Target, the HTH-type transcriptional regulator CueR from Limnohabitans: MRISELSAKTQVSVHRLRRYEAAGLIVSQRLPNGYRDYDEKTVRLVVFIAMSREMGFSLPFIAEYVPKFQSGQLTPQDMIEAIQQRVADIDQVIAEHQALRKKLIDHIGWFKNKQRKSK

Starting nanobody: QVQLVESGGGVVQPGRSLRLSCAASGFTFSNVIMGWYRQAPGKQRELVAYIKPSSGSTRYADSVKGRFTISRDNSKNTMYLQMNSLKPEDTAVYYCARINSSENGENYWGQGTQVTVSS

Co-folded model of the target and the binder:
């Protein structure tokens, strides 16, 4: 199928499909006329990539799971492990923002003290 | 705050062994992929090996496969790299990394430990 049909079947934009191909996650065959052809199995793979992207996984991270997905060896436990890491990475960002928030509040206090001392 | 502290680097003769350690703190170690990277003078930082948190699945760069063994002890929040049959081309600064799953996230890095293999 051509990329426009793949886009319609998966509800993934042509632009996103080009990014997946550039990252080596999906492949096409070059036809004699120069057009790219994608097989039906690519539909399932694009859906898997798109769902993983909605969970916030990077393309490089998803790439580590593509071979297992295509071979049918991707287990629920593999997905639990990956999602647990996504949660751990989110928790780290929350902690970093909380620390920054505290620093900013301390700076406000410092400037308020300077206001009281200025005449 | 993520802290990664490498140790075990040194100067050794070709054919000898070293064991690197990475002590981790400031996050749930047992939920994240950990890895070793290295950077030789004038080269880009490259992946040496990584290890998944629960399954213990590993990946190795082709250049170290069969000679290096990555492991982790989740009870001690520590990752290891056993480096056997060391070669001059293994000379590099070795970095402990917490690998990020997020689209726009960067890995968290230790300060590195020098490994020098020379006759």
């Amino acid at each position: 199928m051509r990329i426009s049909e793949l886009s319609a079947k998966t509800q993934v934009s042509v632009h996103r499909l080009r990014r997946y191909e550039a990252a080596g996650l999906i492949v096409s065959q070059r036809l004699p006329n120069g057009y790219r052809d994608y097989d039906e199995k690519t539909v399932r793979l694009v859906v898997f990539i798109a769902m993983s992207r909605e969970m916030g996984f990077s393309l490089p991270f998803i790439a580590e799971y593509v071979p297992k997905f295509q071979s049918g060896q991707l287990t629920p436990q593999d997905m639990i492990e990956a999602i647990q890491q996504r949660v751990a990475d989110i928790d780290q960002v929350i902690a970093e923002h909380q620390a920054l928030r505290k620093k900013l509040i301390d700076h406000i206090g410092w400037f308020k003290n300077k206001q009281r001392k200025s005449k | 705050q993520v802290q990664l502290v490498e140790s075990g680097g040194g100067v050794v003769q070709p054919g000898r062994s070293l064991r690197l350690s990475c002590a981790a703190s400031g996050f749930t170690f047992s939920n994240v992929i950990m890895g070793w990277y290295r950077q030789a003078p004038g080269k880009q930082r490259e992946l040496v090996a990584y290890i998944k948190p629960s399954s213990g699945s590993t990946r190795y760069a082709d250049s170290v496969k069969g000679r290096f063994t990555i492991s982790r002890d989740n009870s001690k929040n520590t990752m290891y790299l056993q480096m056997n049959s060391l070669k001059p081309e293994d000379t590099a600064v070795y970095y402990c990394a917490r690998i990020n799953s997020s689209e726009n996230g960067e890995n968290y890095w230790g300060q590195g430990t020098q490994v020098t293999v020379s006759s």

The site on CueR was mostly helical. One side offered Phe61, Glu64, Tyr65 and Lys68, next to the Gly56 to Ser58 loop. The other was a polar stretch including Glu81, Gln85, Arg86, Asp89 and Gln92. All structures here were modeled, so read every effect on binding as a prediction. Substitutions are always in the nanobody, and numbering is sequential along each chain, with no antibody scheme.

I33R with S102Y seemed to leave predicted affinity about where it started. The binder's Arg33 kept the contact with target Phe61 and added a salt bridge to Glu64, but stopped packing against Gln85. Tyr102 traded a hydrogen bond to target Arg86 for packing against Arg86, Asp89 and Val93. Gains and losses may have cancelled, and the starting sequence remained the current lead.

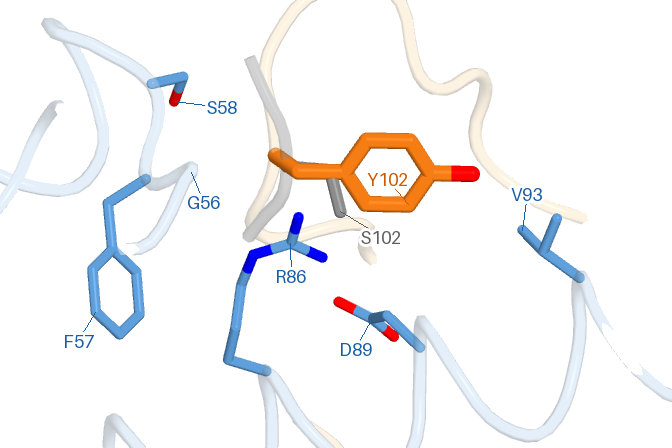
S102Y near target Arg86, Asp89 and Val93, with the old side chain gray, the new one orange and target residues blue. Dashes in these pictures mark polar contacts in a single prediction; the discussion ignores those that don't recur across predictions.

For the N31L variant, the computed strength of binding grew. Asn31 in CDR1 had only grazed the target, whereas leucine settled against CueR's Gln84 and Ala88. A nonpolar side chain probably suited the alanine methyl and the glutamine's carbon stem better than an amide did. This became the current lead.

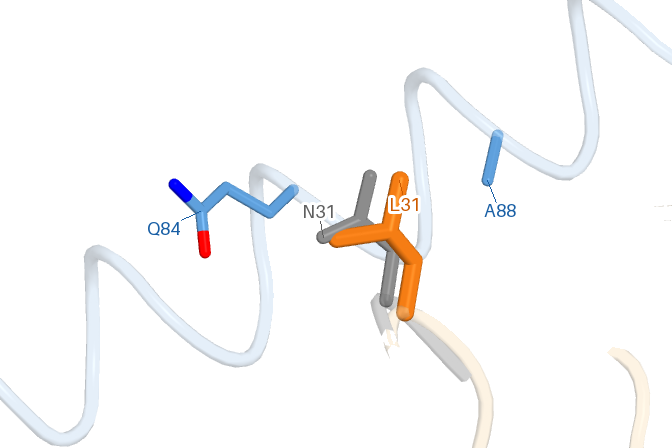
N31L beside target Gln84 and Ala88.

From what the model said, Y50R with S57D likely enhanced binding. In CDR2, Arg50 replaced tyrosine's hydrogen bond to target Glu64 with a salt bridge. Ser57 had lacked a stable partner, but Asp57 paired with target Lys68, despite the nearby negative charge of Asp78. The binder's Lys52 also gained contacts with target Tyr65 and the Glu64 backbone. Charge matching plausibly helped, though neither substitution was tested alone. Both were carried forward.

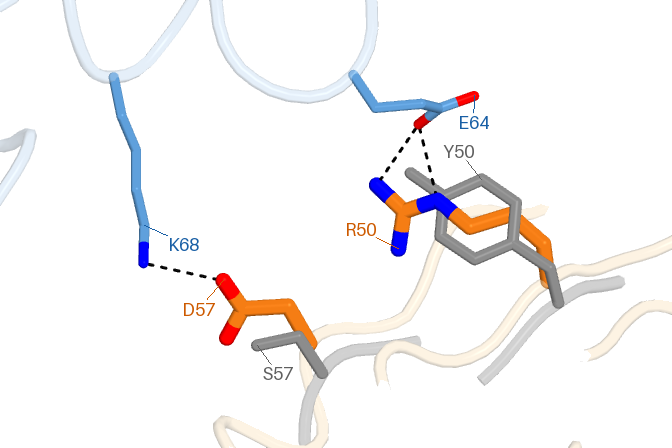
Y50R and S57D with target Glu64 and Lys68.

S102A appeared to leave modeled affinity intact. In this comparison, serine and alanine alike only skimmed the target's loop, Arg86 and Asp89, suggesting that this CDR3 hydroxyl contributed little. The current lead kept serine.

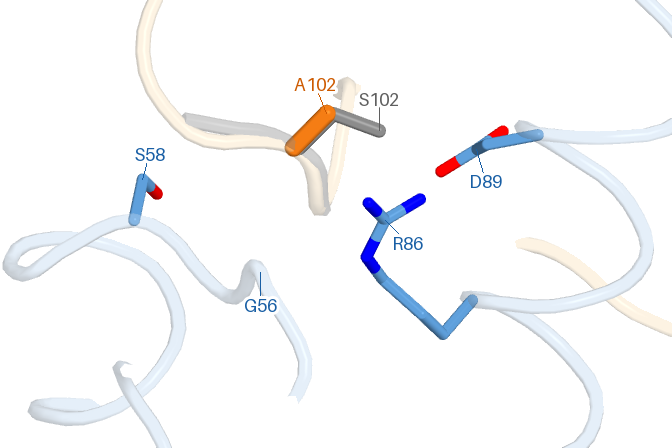
S102A near target Gly56, Ser58, Arg86 and Asp89.

With V32S, predicted binding strength shrank sharply. Val32 in CDR1 had rested against target Gln85. The serine design could not be placed reliably on CueR, so its contacts offer no explanation, though valine may have supported both the interface and the shape of its own loop. Valine stayed.

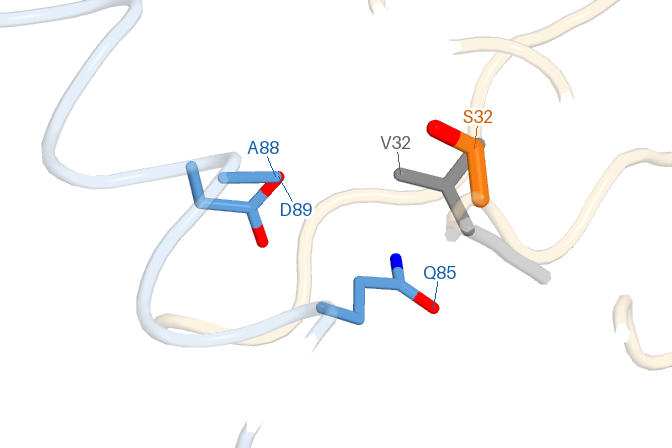
V32S with target Gln85, Ala88 and Asp89.

According to the model, I33M with I99R likely strengthened binding. Met33 gave up isoleucine's packing against target Gln85 but stretched across Phe61, Glu64 and Tyr65, an aromatic-lined surface that a flexible thioether should suit. Arg99 in CDR3 added packing and a salt bridge to target Glu64. Both positions kept their backbone hydrogen bonds to Gln85, and this design became the current lead.

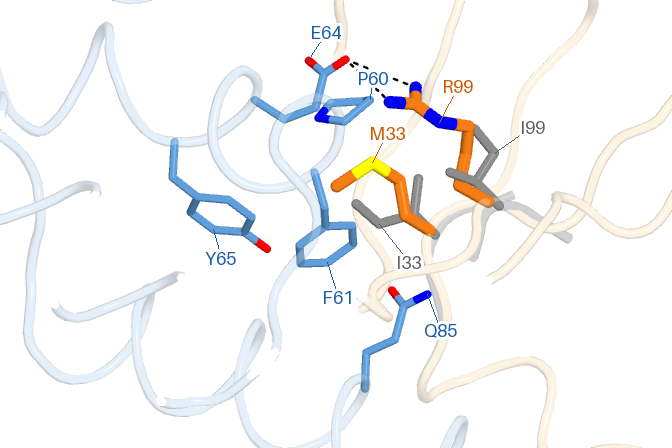
I33M and I99R with target Phe61, Glu64, Tyr65 and Gln85.

The reversion R99I seemed to leave predicted affinity essentially unchanged. It removed the packing and salt bridge to target Glu64 while preserving the backbone bond to Gln85. That points to Met33 as the main source of the previous gain, perhaps because the binder's Arg50 and Arg59 already paired with Glu64. The current lead retained Arg99.

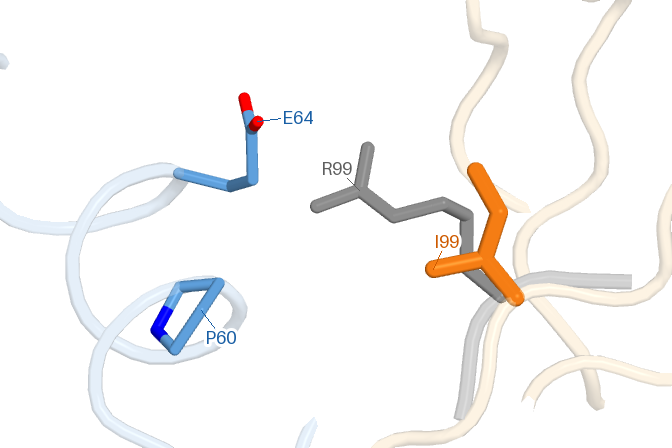
R99I beside target Pro60 and Glu64.

For the design with P53Y and N100Y, computed binding weakened. Tyr53 kept proline's contact with target Glu81 and reached Ala82 and Gln85, while Tyr100 leaned on target Asp89. However, the binder's Ser54 and Ser55 lost their backbone hydrogen bonds to Glu81, and Lys52 lost its packing there. The new contacts may have come at the cost of CDR2's shape. Neither substitution was kept.

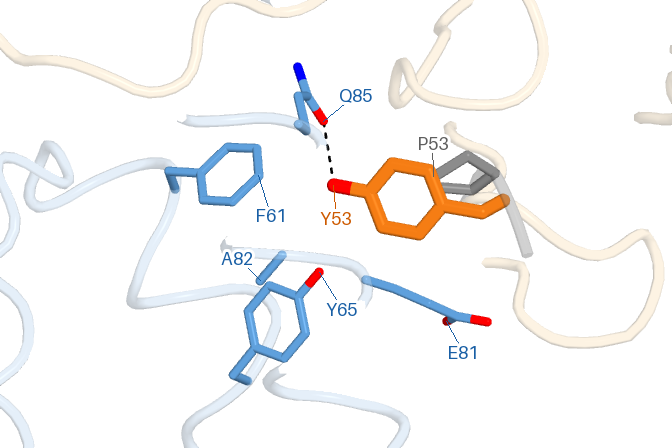
P53Y among target Glu81, Ala82 and Gln85.

The model indicated that P53K with R98S likely diminished binding a great deal. Lys53 found a hydrogen bond to target Gln84, but the same neighboring CDR2 contacts with Glu81 disappeared. Meanwhile, Ser98 replaced neither arginine's salt bridge to target Asp89 nor its hold on Gln92, presumably being too short. Either loss could have mattered, and the pair was dropped.

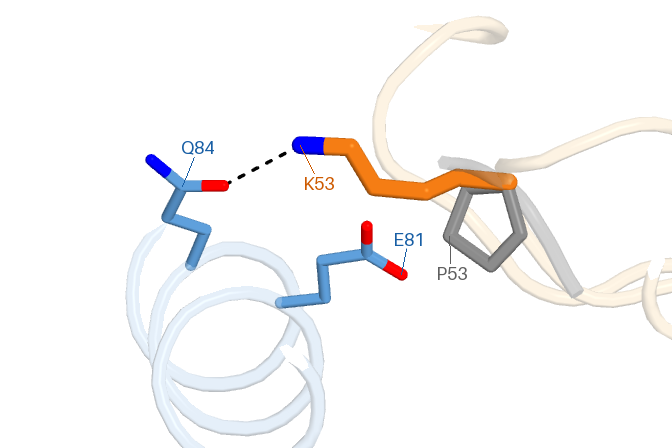
P53K with target Glu81 and Gln84.

R59P with E103D seemed to cut predicted affinity severely. Proline removed position 59's salt bridge to target Glu64. The shorter Asp103 still paired with target Arg53 and touched Ser58, but lost glutamate's packing against Arg53 and its backbone bond to Gly56. CDR2's hold on target Glu81 also loosened. The two effects could not be separated, and the current lead stood.

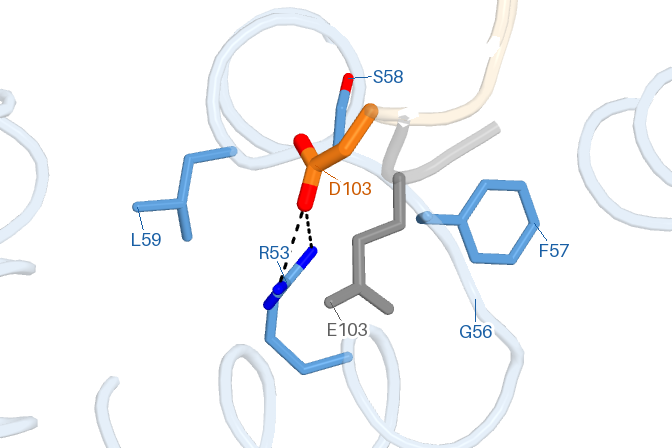
E103D near target Arg53, Gly56 and Ser58.

For S101F with Y108S, the modeled strength of binding fell steeply. Ser101 had nestled among target Phe57, Phe61, Gln85 and Arg86, with its hydroxyl bonded to Asp89. Phenylalanine lost that side-chain bond and lay against Pro60, Phe61 and Gln85 instead, probably too large for the original niche. Ser108 also gave up tyrosine's hydrogen bond to target Glu96. Both were discarded.

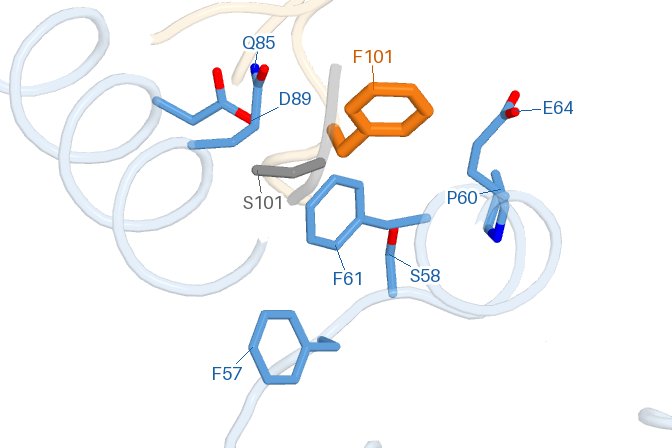
S101F with target Phe57, Pro60, Phe61, Gln85 and Asp89.

Going by the model, G26L with M33S likely weakened binding. Position 26 only brushed target Gln92 with either residue. Ser33 kept the backbone bond to target Gln85 but lost methionine's packing across Phe61, Glu64 and Tyr65, which makes it the likelier cause, although it was not tested alone. The current lead was unchanged.

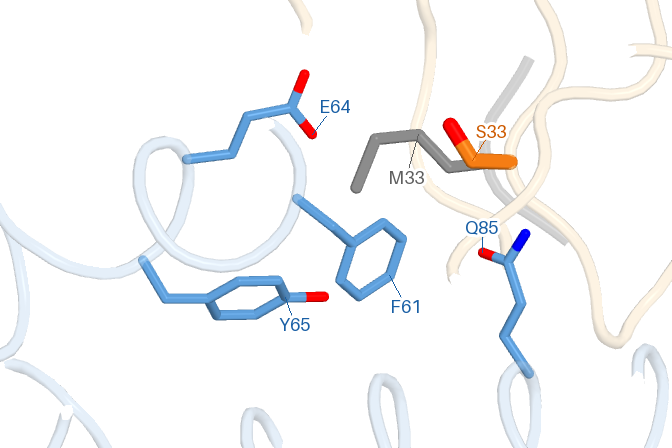
M33S with target Phe61, Glu64, Tyr65 and Gln85.

R50K with S101N appeared to reduce computed affinity greatly. Lys50 preserved the salt bridge to target Glu64 without arginine's packing. Asn101 stayed in serine's niche, but bonded to the backbone of target Ala82 and no longer to Asp89. The binder's Met33 also lost its packing, so these modest-looking changes may have shifted the wider interface. Neither was adopted.

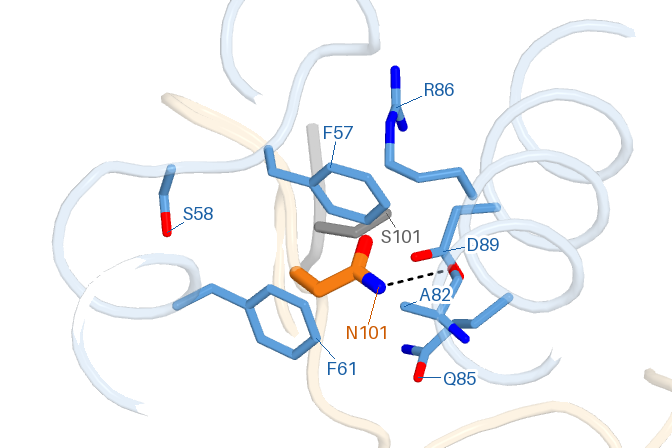
S101N among target Phe57, Phe61, Ala82 and Asp89.

With S101K alone, predicted binding strength dropped dramatically. Lysine made only glancing contact with target Ser58 and Asp89, and the binder's Ser102 took over the backbone bond to Ser58. Met33 also came away from target Phe61 and Tyr65. A positive charge near Asp89 might look attractive, but fit apparently mattered more here. Ser101 stayed.

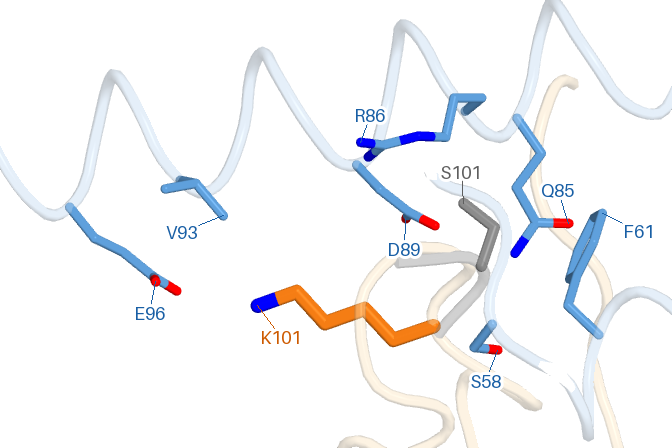
S101K near target Ser58, Phe61, Arg86 and Asp89.

From the modeling, P53Q with D57K likely diminished binding. Gln53 still touched target Glu81 and added hydrogen bonds to Tyr65 and Gln85. Lys57, however, put a positive charge beside target Lys68, where aspartate had formed a salt bridge. Repulsion is a reasonable explanation, though losing the proline may also have contributed. The pair was not carried forward.

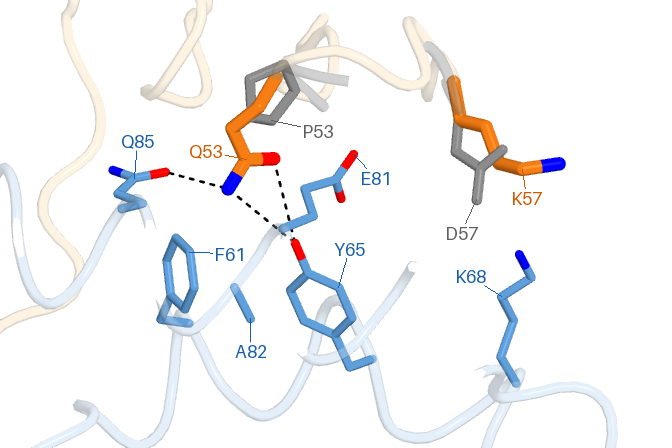
P53Q and D57K with target Tyr65, Lys68, Glu81 and Gln85.

S55T seemed to preserve predicted affinity. Threonine retained serine's backbone and side-chain hydrogen bonds to target Glu81 and added some packing against it, with no evident benefit. The current lead kept serine.

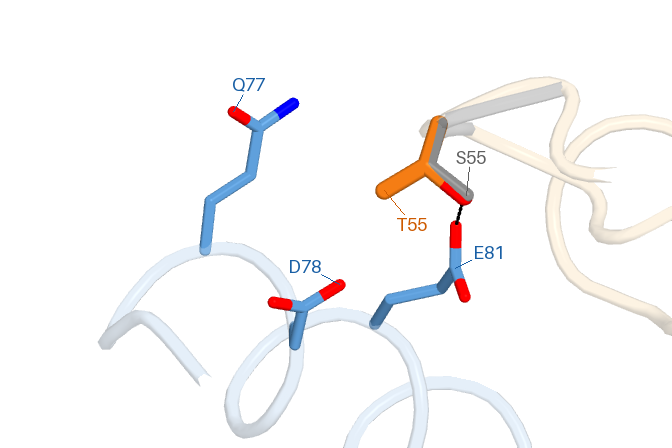
S55T beside target Gln77, Asp78 and Glu81.

For M33L with S102R, the expected strength of binding shrank. The branched Leu33 covered target Phe61 and Glu64 but missed Tyr65. Arg102 exchanged serine's hydrogen bond to target Arg86 for packing against that similarly charged residue. Shorter reach, unfavorable charge or both could explain the result, and neither substitution was kept.

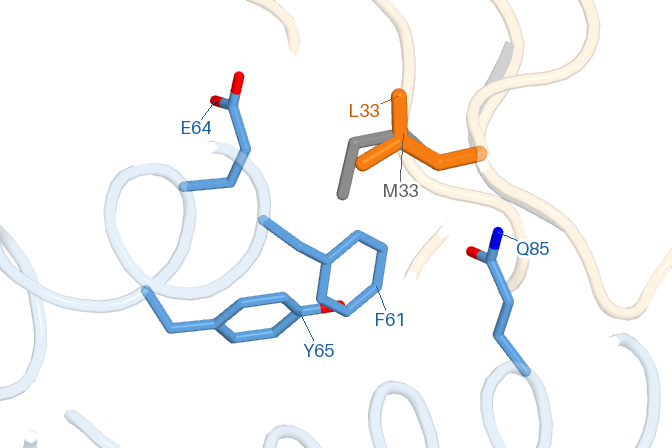
M33L with target Phe61, Glu64, Tyr65 and Gln85.

The best design overall carried N31L, I33M, Y50R, S57D and I99R. It was predicted to bind far better than the starting nanobody, with a confidently modeled interface.

Its sequence: QVQLVESGGGVVQPGRSLRLSCAASGFTFSLVMMGWYRQAPGKQRELVARIKPSSGDTRYADSVKGRFTISRDNSKNTMYLQMNSLKPEDTAVYYCARRNSSENGENYWGQGTQVTVSS

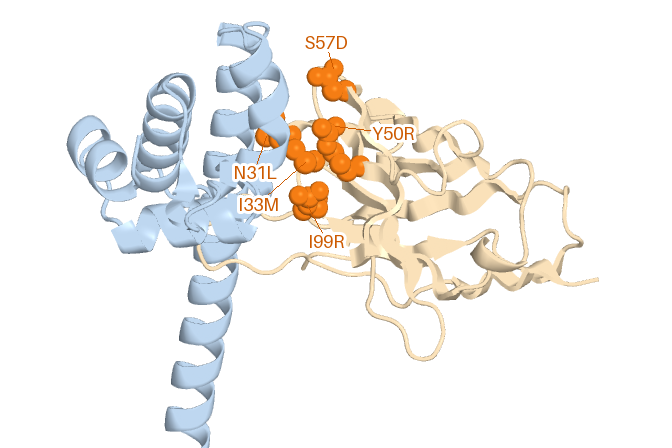
The final complex, with CueR pale blue, the nanobody pale orange and side chains that differ from the start as orange spheres.

For a binder to this face of CueR, the predictions favored a small hydrogen-bonding serine at 101, tucked between the target's phenylalanines and Asp89. In CDR1 they favored nonpolar side chains: Leu31 against target Ala88, Val32 against Gln85, and a long, flexible Met33 across Phe61 and Tyr65. In CDR2 they favored complementary charges, with Arg50 and Arg59 facing target Glu64 and Asp57 facing Lys68, along with Pro53 in the turn that holds target Glu81. The binder's Arg98, Glu103 and Tyr108 looked worth keeping for their reach to target Asp89, Arg53 and Glu96, respectively, although the evidence for these and for the CDR2 preferences came from paired substitutions.

There was room for threonine at binder position 55, isoleucine at 99 and alanine at 102. The predictions argued against enlarging Ser101, putting serine at 32 or 33, placing a positive charge beside target Lys68, or adding side-chain contacts at the expense of existing backbone hydrogen bonds.